# Editing a helical minibinder against a Catenulisporales globin

The starting design is a 63-residue minibinder that lays its first and third helices against a mostly helical patch on a globin from Catenulisporales.

Target: MSESQNQSQWERVGGEAAIKAVLDRFYEGVLDEPQLAGFFESVAVDDIKPHMAEVLQVVLGGPGARTDIDLAGYLTEAHADLGVSLSDFELTGKVLLDTLEEFSVPDDIVETIEGVLATVQPFVVAA

Starting design: MSKAMREIFARYIQIAKMLAPKGHPEADRVLRELEKAYNEGDEKKVRELYDEYLRVIREAQQQ

This is the structural model for those sequences.
């Protein structure tokens, strides 16, 4: 009883299995966007998904989430030479949020992800 | 502050801490005030301080 009152957003969304399904659909959506698809010509999406899942585990408070990672350094280094515009970032965010809606993710979890997108933006978008 | 908003803001604060620049007094100050407002349940202040934190981080990242 008390355990259900303290469920993390990670557990509430359905944990690793649900997040993997969301990410599979999200990257399908990204690759279907002509504006975004070119960013993935030289990188396998299957190599990216585990890193994104780890970040979402941290964001949603999942058990075993690593809070000791250098998130700022990782994001900056991963995007440093890509030339991601604000428009590219915003479209990517829209695809993610549309995917979450498709999976009927609870509104509070969607709001958490929206706010985190705003926080990570300066580490992704090219100056 | 609702239970849902407490969870949302707890996540925001965790991520803000992970992204904070080392040895940055303004970021340190804003994070301390943000945690205080969160502990007091002052949702309006949390939102204001989070917006301030976003500005601090964006300025630090731009040089």
């Amino acid at each position: 009883m008390s355990e259900s009152q303290n469920q993390s957003q990670w557990e509430r969304v359905g944990g690793e299995a649900a997040i993997k399904a969301v990410l599979d659909r999200f990257y399908e959506g990204v690759l279907d966007e002509p504006q975004l698809a070119g960013f993935f010509e030289s990188v396998a999406v299957d190599d990216i998904k585990p890193h994104m899942a780890e970040v979402l585990q941290v964001v949603l408070g999942g058990p075993g989430a690593r809070t000791d990672i250098d998130l700022a350094g990782y994001l900056t280094e991963a995007h440093a030479d890509l030339g991601v515009s604000l428009s590219d970032f915003e479209l990517t965010g829209k695809v993610l949020l549309d995917t979450l809606e498709e999976f009927s993710v609870p509104d509070d979890i969607v709001e958490t992800i929206e706010g985190v997108l705003a926080t990570v933006q300066p580490f992704v978008v090219a100056a | 502050m609702s239970k849902a908003m407490r969870e949302i803001f707890a996540r925001y604060i965790q991520i803000a801490k992970m992204l904070a620049p080392k040895g940055h007094p303004e970021a340190d100050r804003v994070l301390r005030e943000l945690e205080k407002a969160y502990n007091e349940g002052d949702e309006k202040k949390v939102r204001e301080l989070y917006d301030e934190y976003l500005r601090v981080i964006r300025e630090a990242q731009q040089q």

On binder helix 1, I8 and Y12 sit by target D108, E111 and T112, while I15, M18 and L19 cover a hydrophobic area that includes target V59, L71 and F123. On helix 3, R47 forms a salt bridge with target E111, and Y50 through Q61 follow the target from G115 to F123.

All structures and outcomes here come from computation, and none has been measured at the bench. Each variant is built on the best design so far and compared with it.

## L to M at position 19

Changing L to M at position 19 is computed to be unfavorable. Binder L19 nestles among target L71, A72, T119, V120 and F123, whereas the variant has no reliable placement. Methionine is also hydrophobic, so its longer, more flexible shape may be the problem.

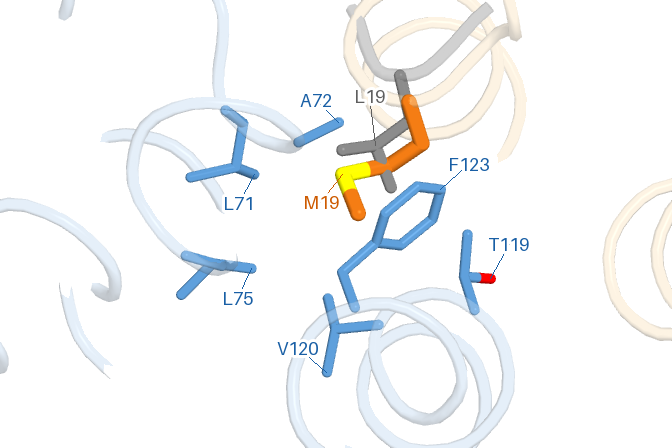
L to M at position 19 near target L71, V120 and F123, with the old side chain gray, the new one orange and target residues blue. Each close-up shows one of several predicted models, with close polar atoms joined by dashes; some don't hold up in repeat predictions, and the text doesn't count them.

## I to R at position 8

With I to R at position 8, computed binding goes down sharply. Binder I8 rests against target D108 and E111, and arginine might seem a natural partner for those acids, yet the complex becomes uncertain. The spot may need compact packing more than a complementary charge.

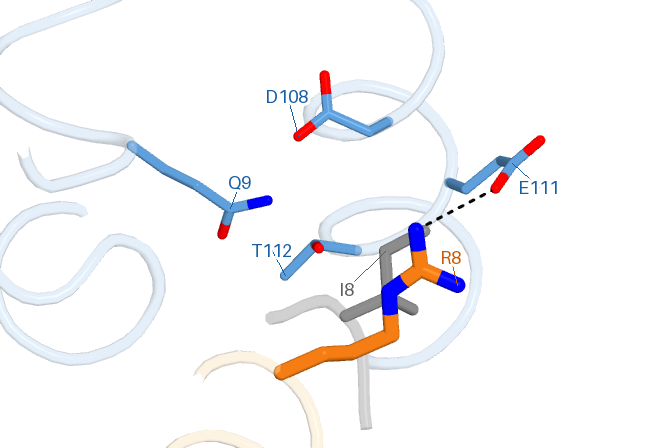
I to R at position 8, beside target D108 and E111.

## L to I at position 54

The variant with L to I at position 54 is expected to be a stronger binder. Isoleucine touches target A118 and T119 just as leucine does, and binder Y50 now also leans on target G115. Moving the branch nearer the backbone may let the helices settle together more closely. This edit is carried forward.

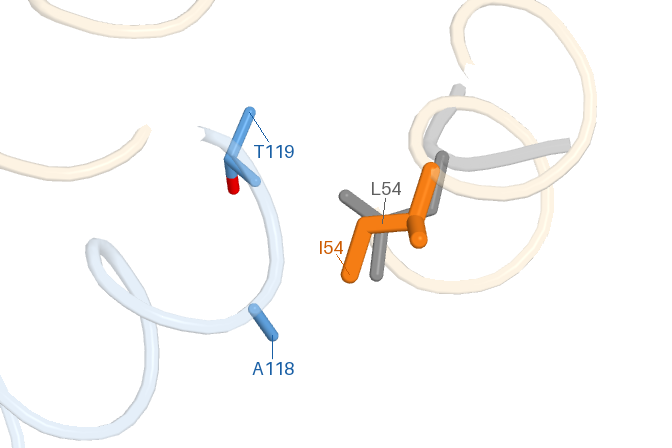
L to I at position 54, with target A118 and T119.

## I to Q at position 8

Swapping I to Q at position 8 is computed to be strongly unfavorable. The isoleucine's contact with target D108 and E111 gives way to an unresolved binding mode. Glutamine is neutral, which suggests that arginine's charge is not the whole problem here.

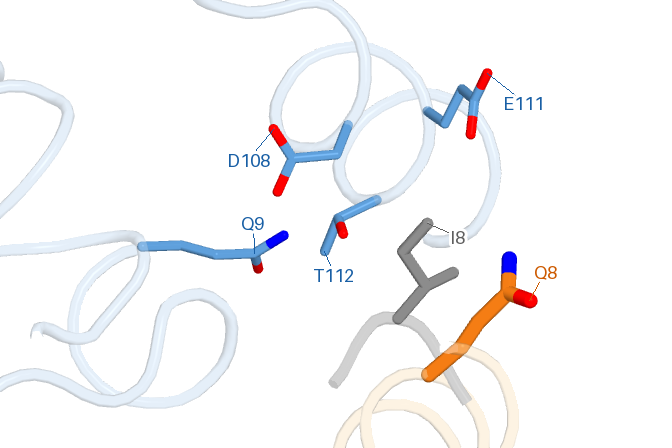
I to Q at position 8, near target D108, E111 and T112.

## R to Y at position 58

Computed binding falls a long way with R to Y at position 58. Binder R58 lies against target P122, and with tyrosine no dependable complex emerges. A rigid ring may fit poorly where a flexible, charged chain can bend along the surface.

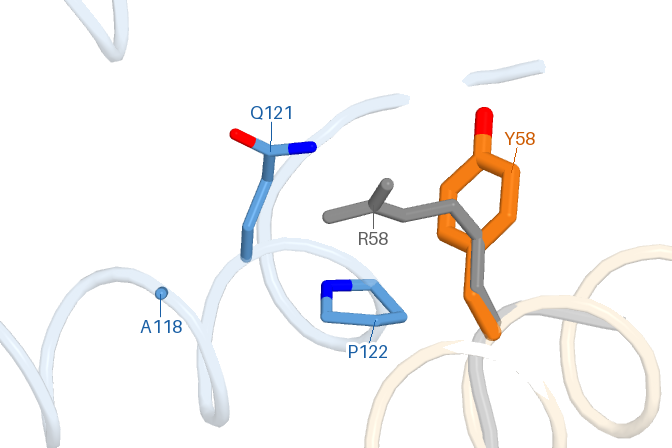
R to Y at position 58, overlaid on the earlier design's pose, with target A118, Q121 and P122.

## L to N at position 19

A much weaker binder is expected from L to N at position 19. The leucine's packing around target L71, V120 and F123 is replaced by an uncertain arrangement. An amide would probably pay to shed water there and find few hydrogen-bond partners in return.

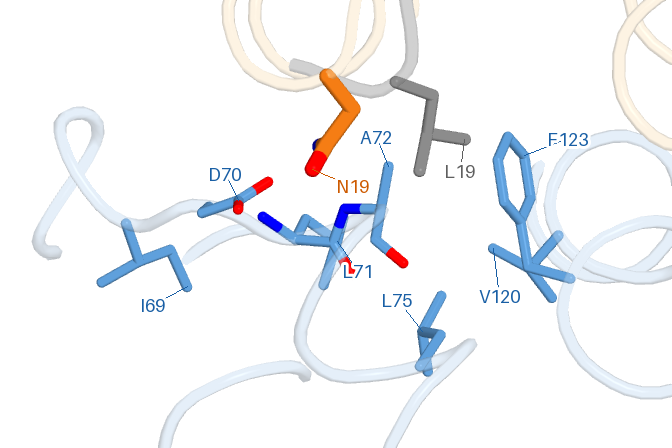
L to N at position 19, superimposed on the earlier design's pose, near target L71, V120 and F123.

## E to R at position 7

Going from E to R at position 7 sends computed binding steeply down. Binder E7 touches only target Q9, but the variant cannot be docked with confidence. That modest contact does not explain so large an effect, though the charge reversal next to binder R11 could contribute.

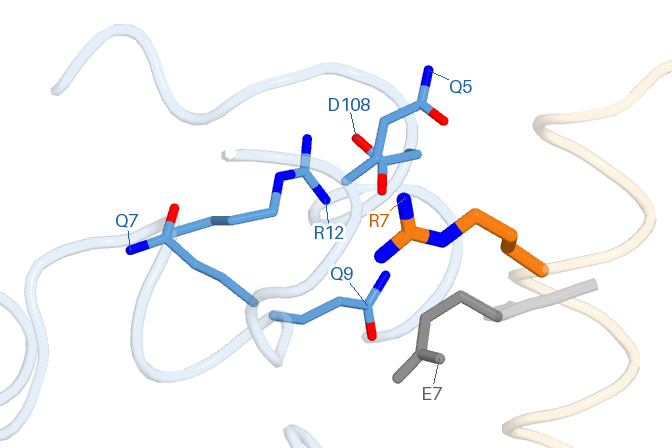
E to R at position 7, near the target's Q9, R12 and D108.

## I to L at position 15

The edit I to L at position 15 is computed to be highly unfavorable. Binder I15 fits against target V59, L71 and V116, while the leucine variant has no trustworthy pose. The two side chains are isomers, so this site probably selects for shape.

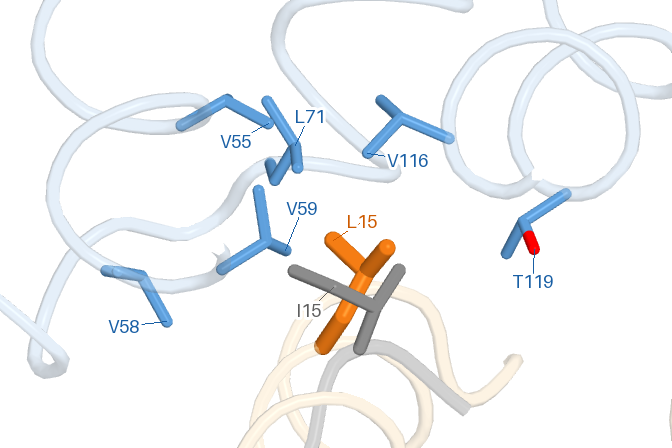
I to L at position 15, among target V59, L71 and V116.

## Y to N at position 12

With Y to N at position 12, the design is expected to be a much stronger binder. Tyrosine hydrogen-bonds to the backbone of target E111 and touches T112 and G115. Asparagine bonds to the backbone of T112 instead and stays against G115.

Glycine leaves the target's backbone exposed, so a short polar side chain may suit this spot better than a bulky ring. The gain comes even though binder Y50 loses its hydrogen bond to target T119 and binder I57 leaves target F123. N12 joins I54 in the best design so far.

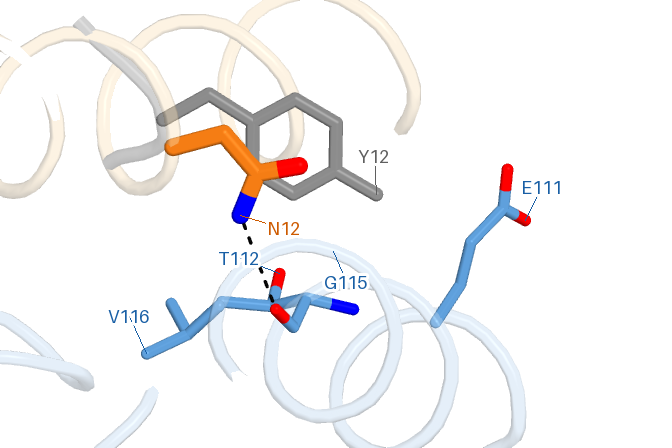
Y to N at position 12, with target E111, T112 and G115.

## I to P at position 8

For I to P at position 8, computed binding goes far down. Isoleucine sits on target D108 and E111, but the proline variant has no clear placement. Proline lacks the backbone NH that a helix relies on and may distort helix 1.

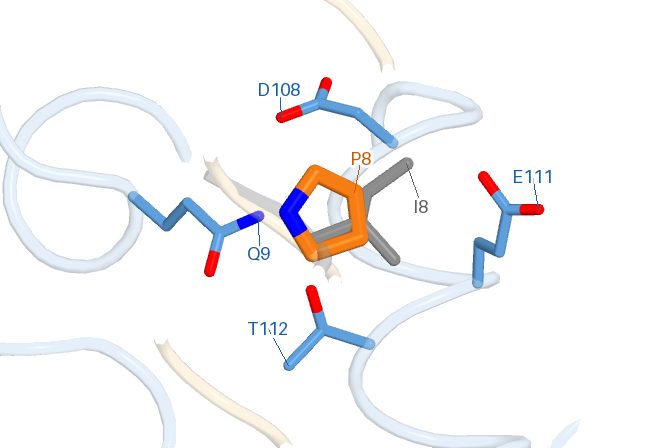
I to P at position 8, next to target D108 and E111.

## Q to R at position 61

Computed binding is essentially unchanged by Q to R at position 61. Arginine keeps the glutamine's contacts with target P122 and F123 and reaches T76 with a hydrogen bond, while binder I54 picks up target T119. A bond at the exposed rim competes with water, which may be why it adds little. Q61 stays.

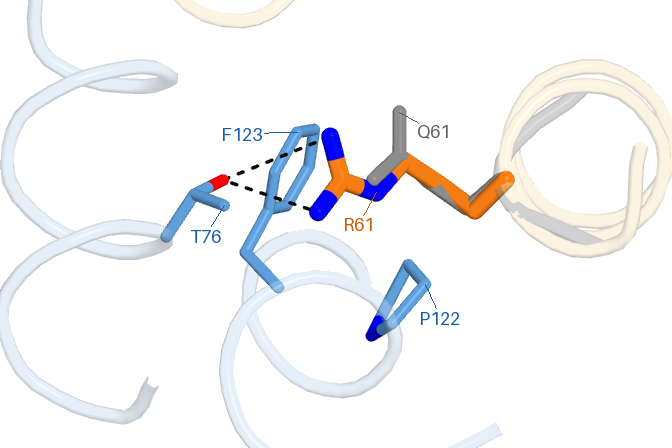
Q to R at position 61, with target T76, P122 and F123.

## Y to T at position 50

Replacing Y with T at position 50 is computed to be unfavorable. Tyrosine hydrogen-bonds to the backbone of target G115 and covers G115 and T119, whereas threonine only grazes A118 and T119. Binder N12 and Q61 gain hydrogen bonds to the target's backbone, but I15, I54 and I57 each give up some packing. Threonine seems too short to do the ring's job.

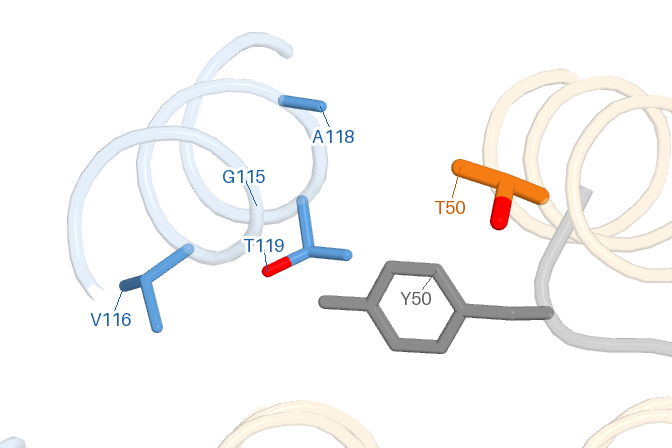
Y to T at position 50, near target G115, A118 and T119.

## I to V at position 8

Computed binding goes up with I to V at position 8. Valine still touches target D108 and E111, and binder A4 and M5 now reach D108 and E111 respectively, although binder I15 loses target L71. Trimming a carbon while keeping the branched, nonpolar shape plausibly lets the start of helix 1 move closer. V8 is kept alongside N12 and I54.

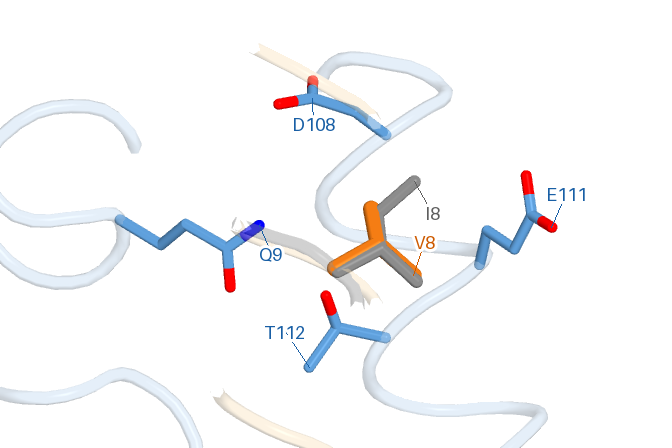
I to V at position 8, against target D108 and E111.

## V to N at position 8

The variant with V to N at position 8 is expected to be a far weaker binder. Valine's seat on target D108 and E111 is replaced by an ill-defined complex. Asparagine is similar in size, so smallness alone seems insufficient. Both residues that hold the pose here are nonpolar and beta-branched.

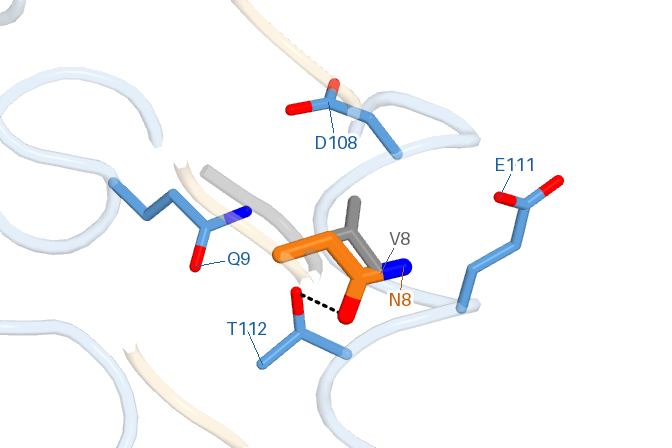
V to N at position 8, beside target D108, E111 and T112.

## L to N at position 19, in the current design

Made with V8 and N12 in place, L to N at position 19 is computed to be very unfavorable. Leucine still contacts target L71, A72, T119, V120 and F123, and asparagine again leaves the pose in doubt. The gains elsewhere apparently cannot cover for this site.

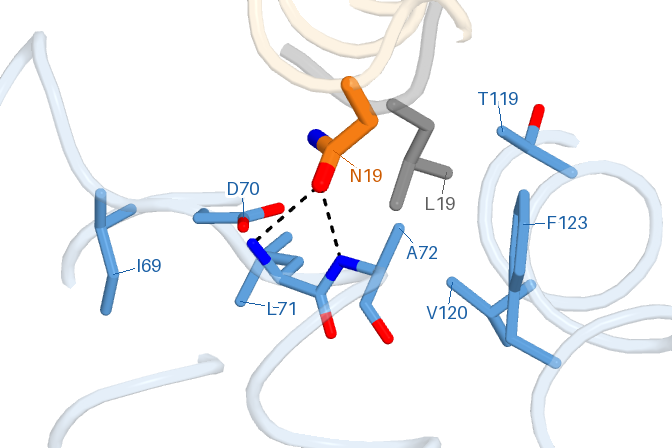
L to N at position 19, among target L71, T119, V120 and F123.

## I to F at position 54

With I to F at position 54, computed binding goes down. The ring keeps the isoleucine's contact with target A118 and extends to P122, and binder Y50 regains its hydrogen bond to target T119. However, binder R58 loses the hydrogen bonds it has been making to target Q121 and the A118 backbone, and binder Y53 comes off T119. The extra bulk probably displaces useful neighbors.

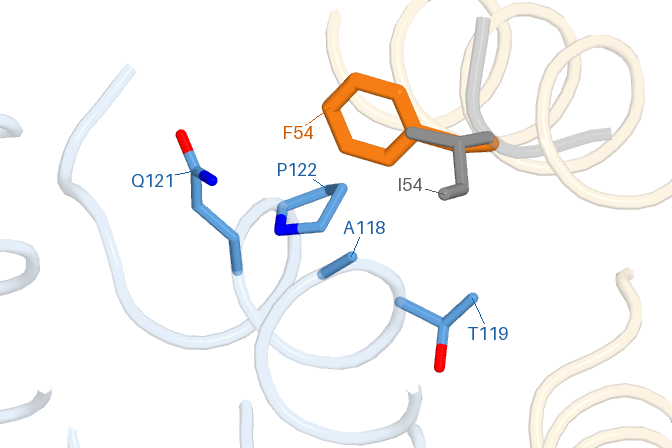
I to F at position 54, with target A118, Q121 and P122.

## L to S at position 19

A weaker binder is expected from L to S at position 19. Serine holds on to target A72 and F123 but loses L71, T119 and V120. Nearby contacts reshuffle, with binder I15 taking over from M18 on target L71. Serine likely underfills the site, yet it keeps a defined pose and costs less than asparagine, so polarity alone cannot account for the results here.

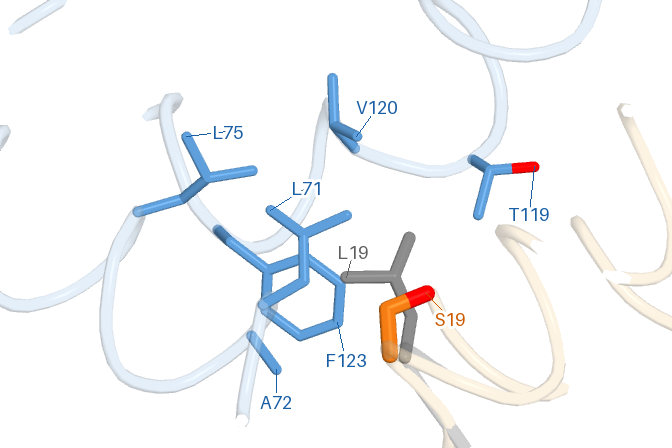
L to S at position 19, near target L71, A72 and F123.

## What the predictions favor

The best design overall combines L to I at position 54, Y to N at position 12 and I to V at position 8. It has a confidently modelled interface and is expected to be a much stronger binder than the start.

Final design: MSKAMREVFARNIQIAKMLAPKGHPEADRVLRELEKAYNEGDEKKVRELYDEYIRVIREAQQQ

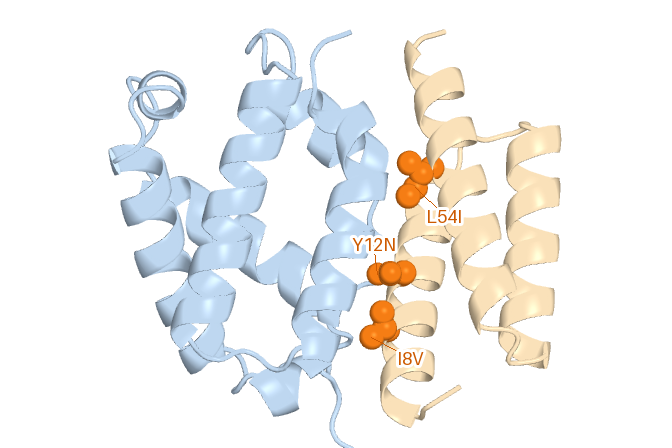
The final complex, with the target pale blue, the binder pale orange and the side chains that differ from the start as orange spheres.

The predictions favor a close fit over added bulk. On binder helix 1, that means a small, beta-branched, nonpolar residue at position 8, even though it faces target D108 and E111, and a short polar one at 12 to reach the backbone of target T112. The target's hydrophobic area prefers isoleucine at 15 and leucine at 19, where even conservative swaps lower computed binding.

On helix 3, the predictions favor tyrosine at 50 over target G115 and T119, compact isoleucine at 54 on A118, and arginine at 58 by Q121 and P122. Position 61 accepts glutamine or arginine. Binder R11, M18 and R47 also contact the target, but no variant tests them.

The changes to avoid are charge reversal at 7, polar residues or proline at 8, polar residues at 19, shrinking 50 to threonine, and aromatic rings at 12, 54 or 58.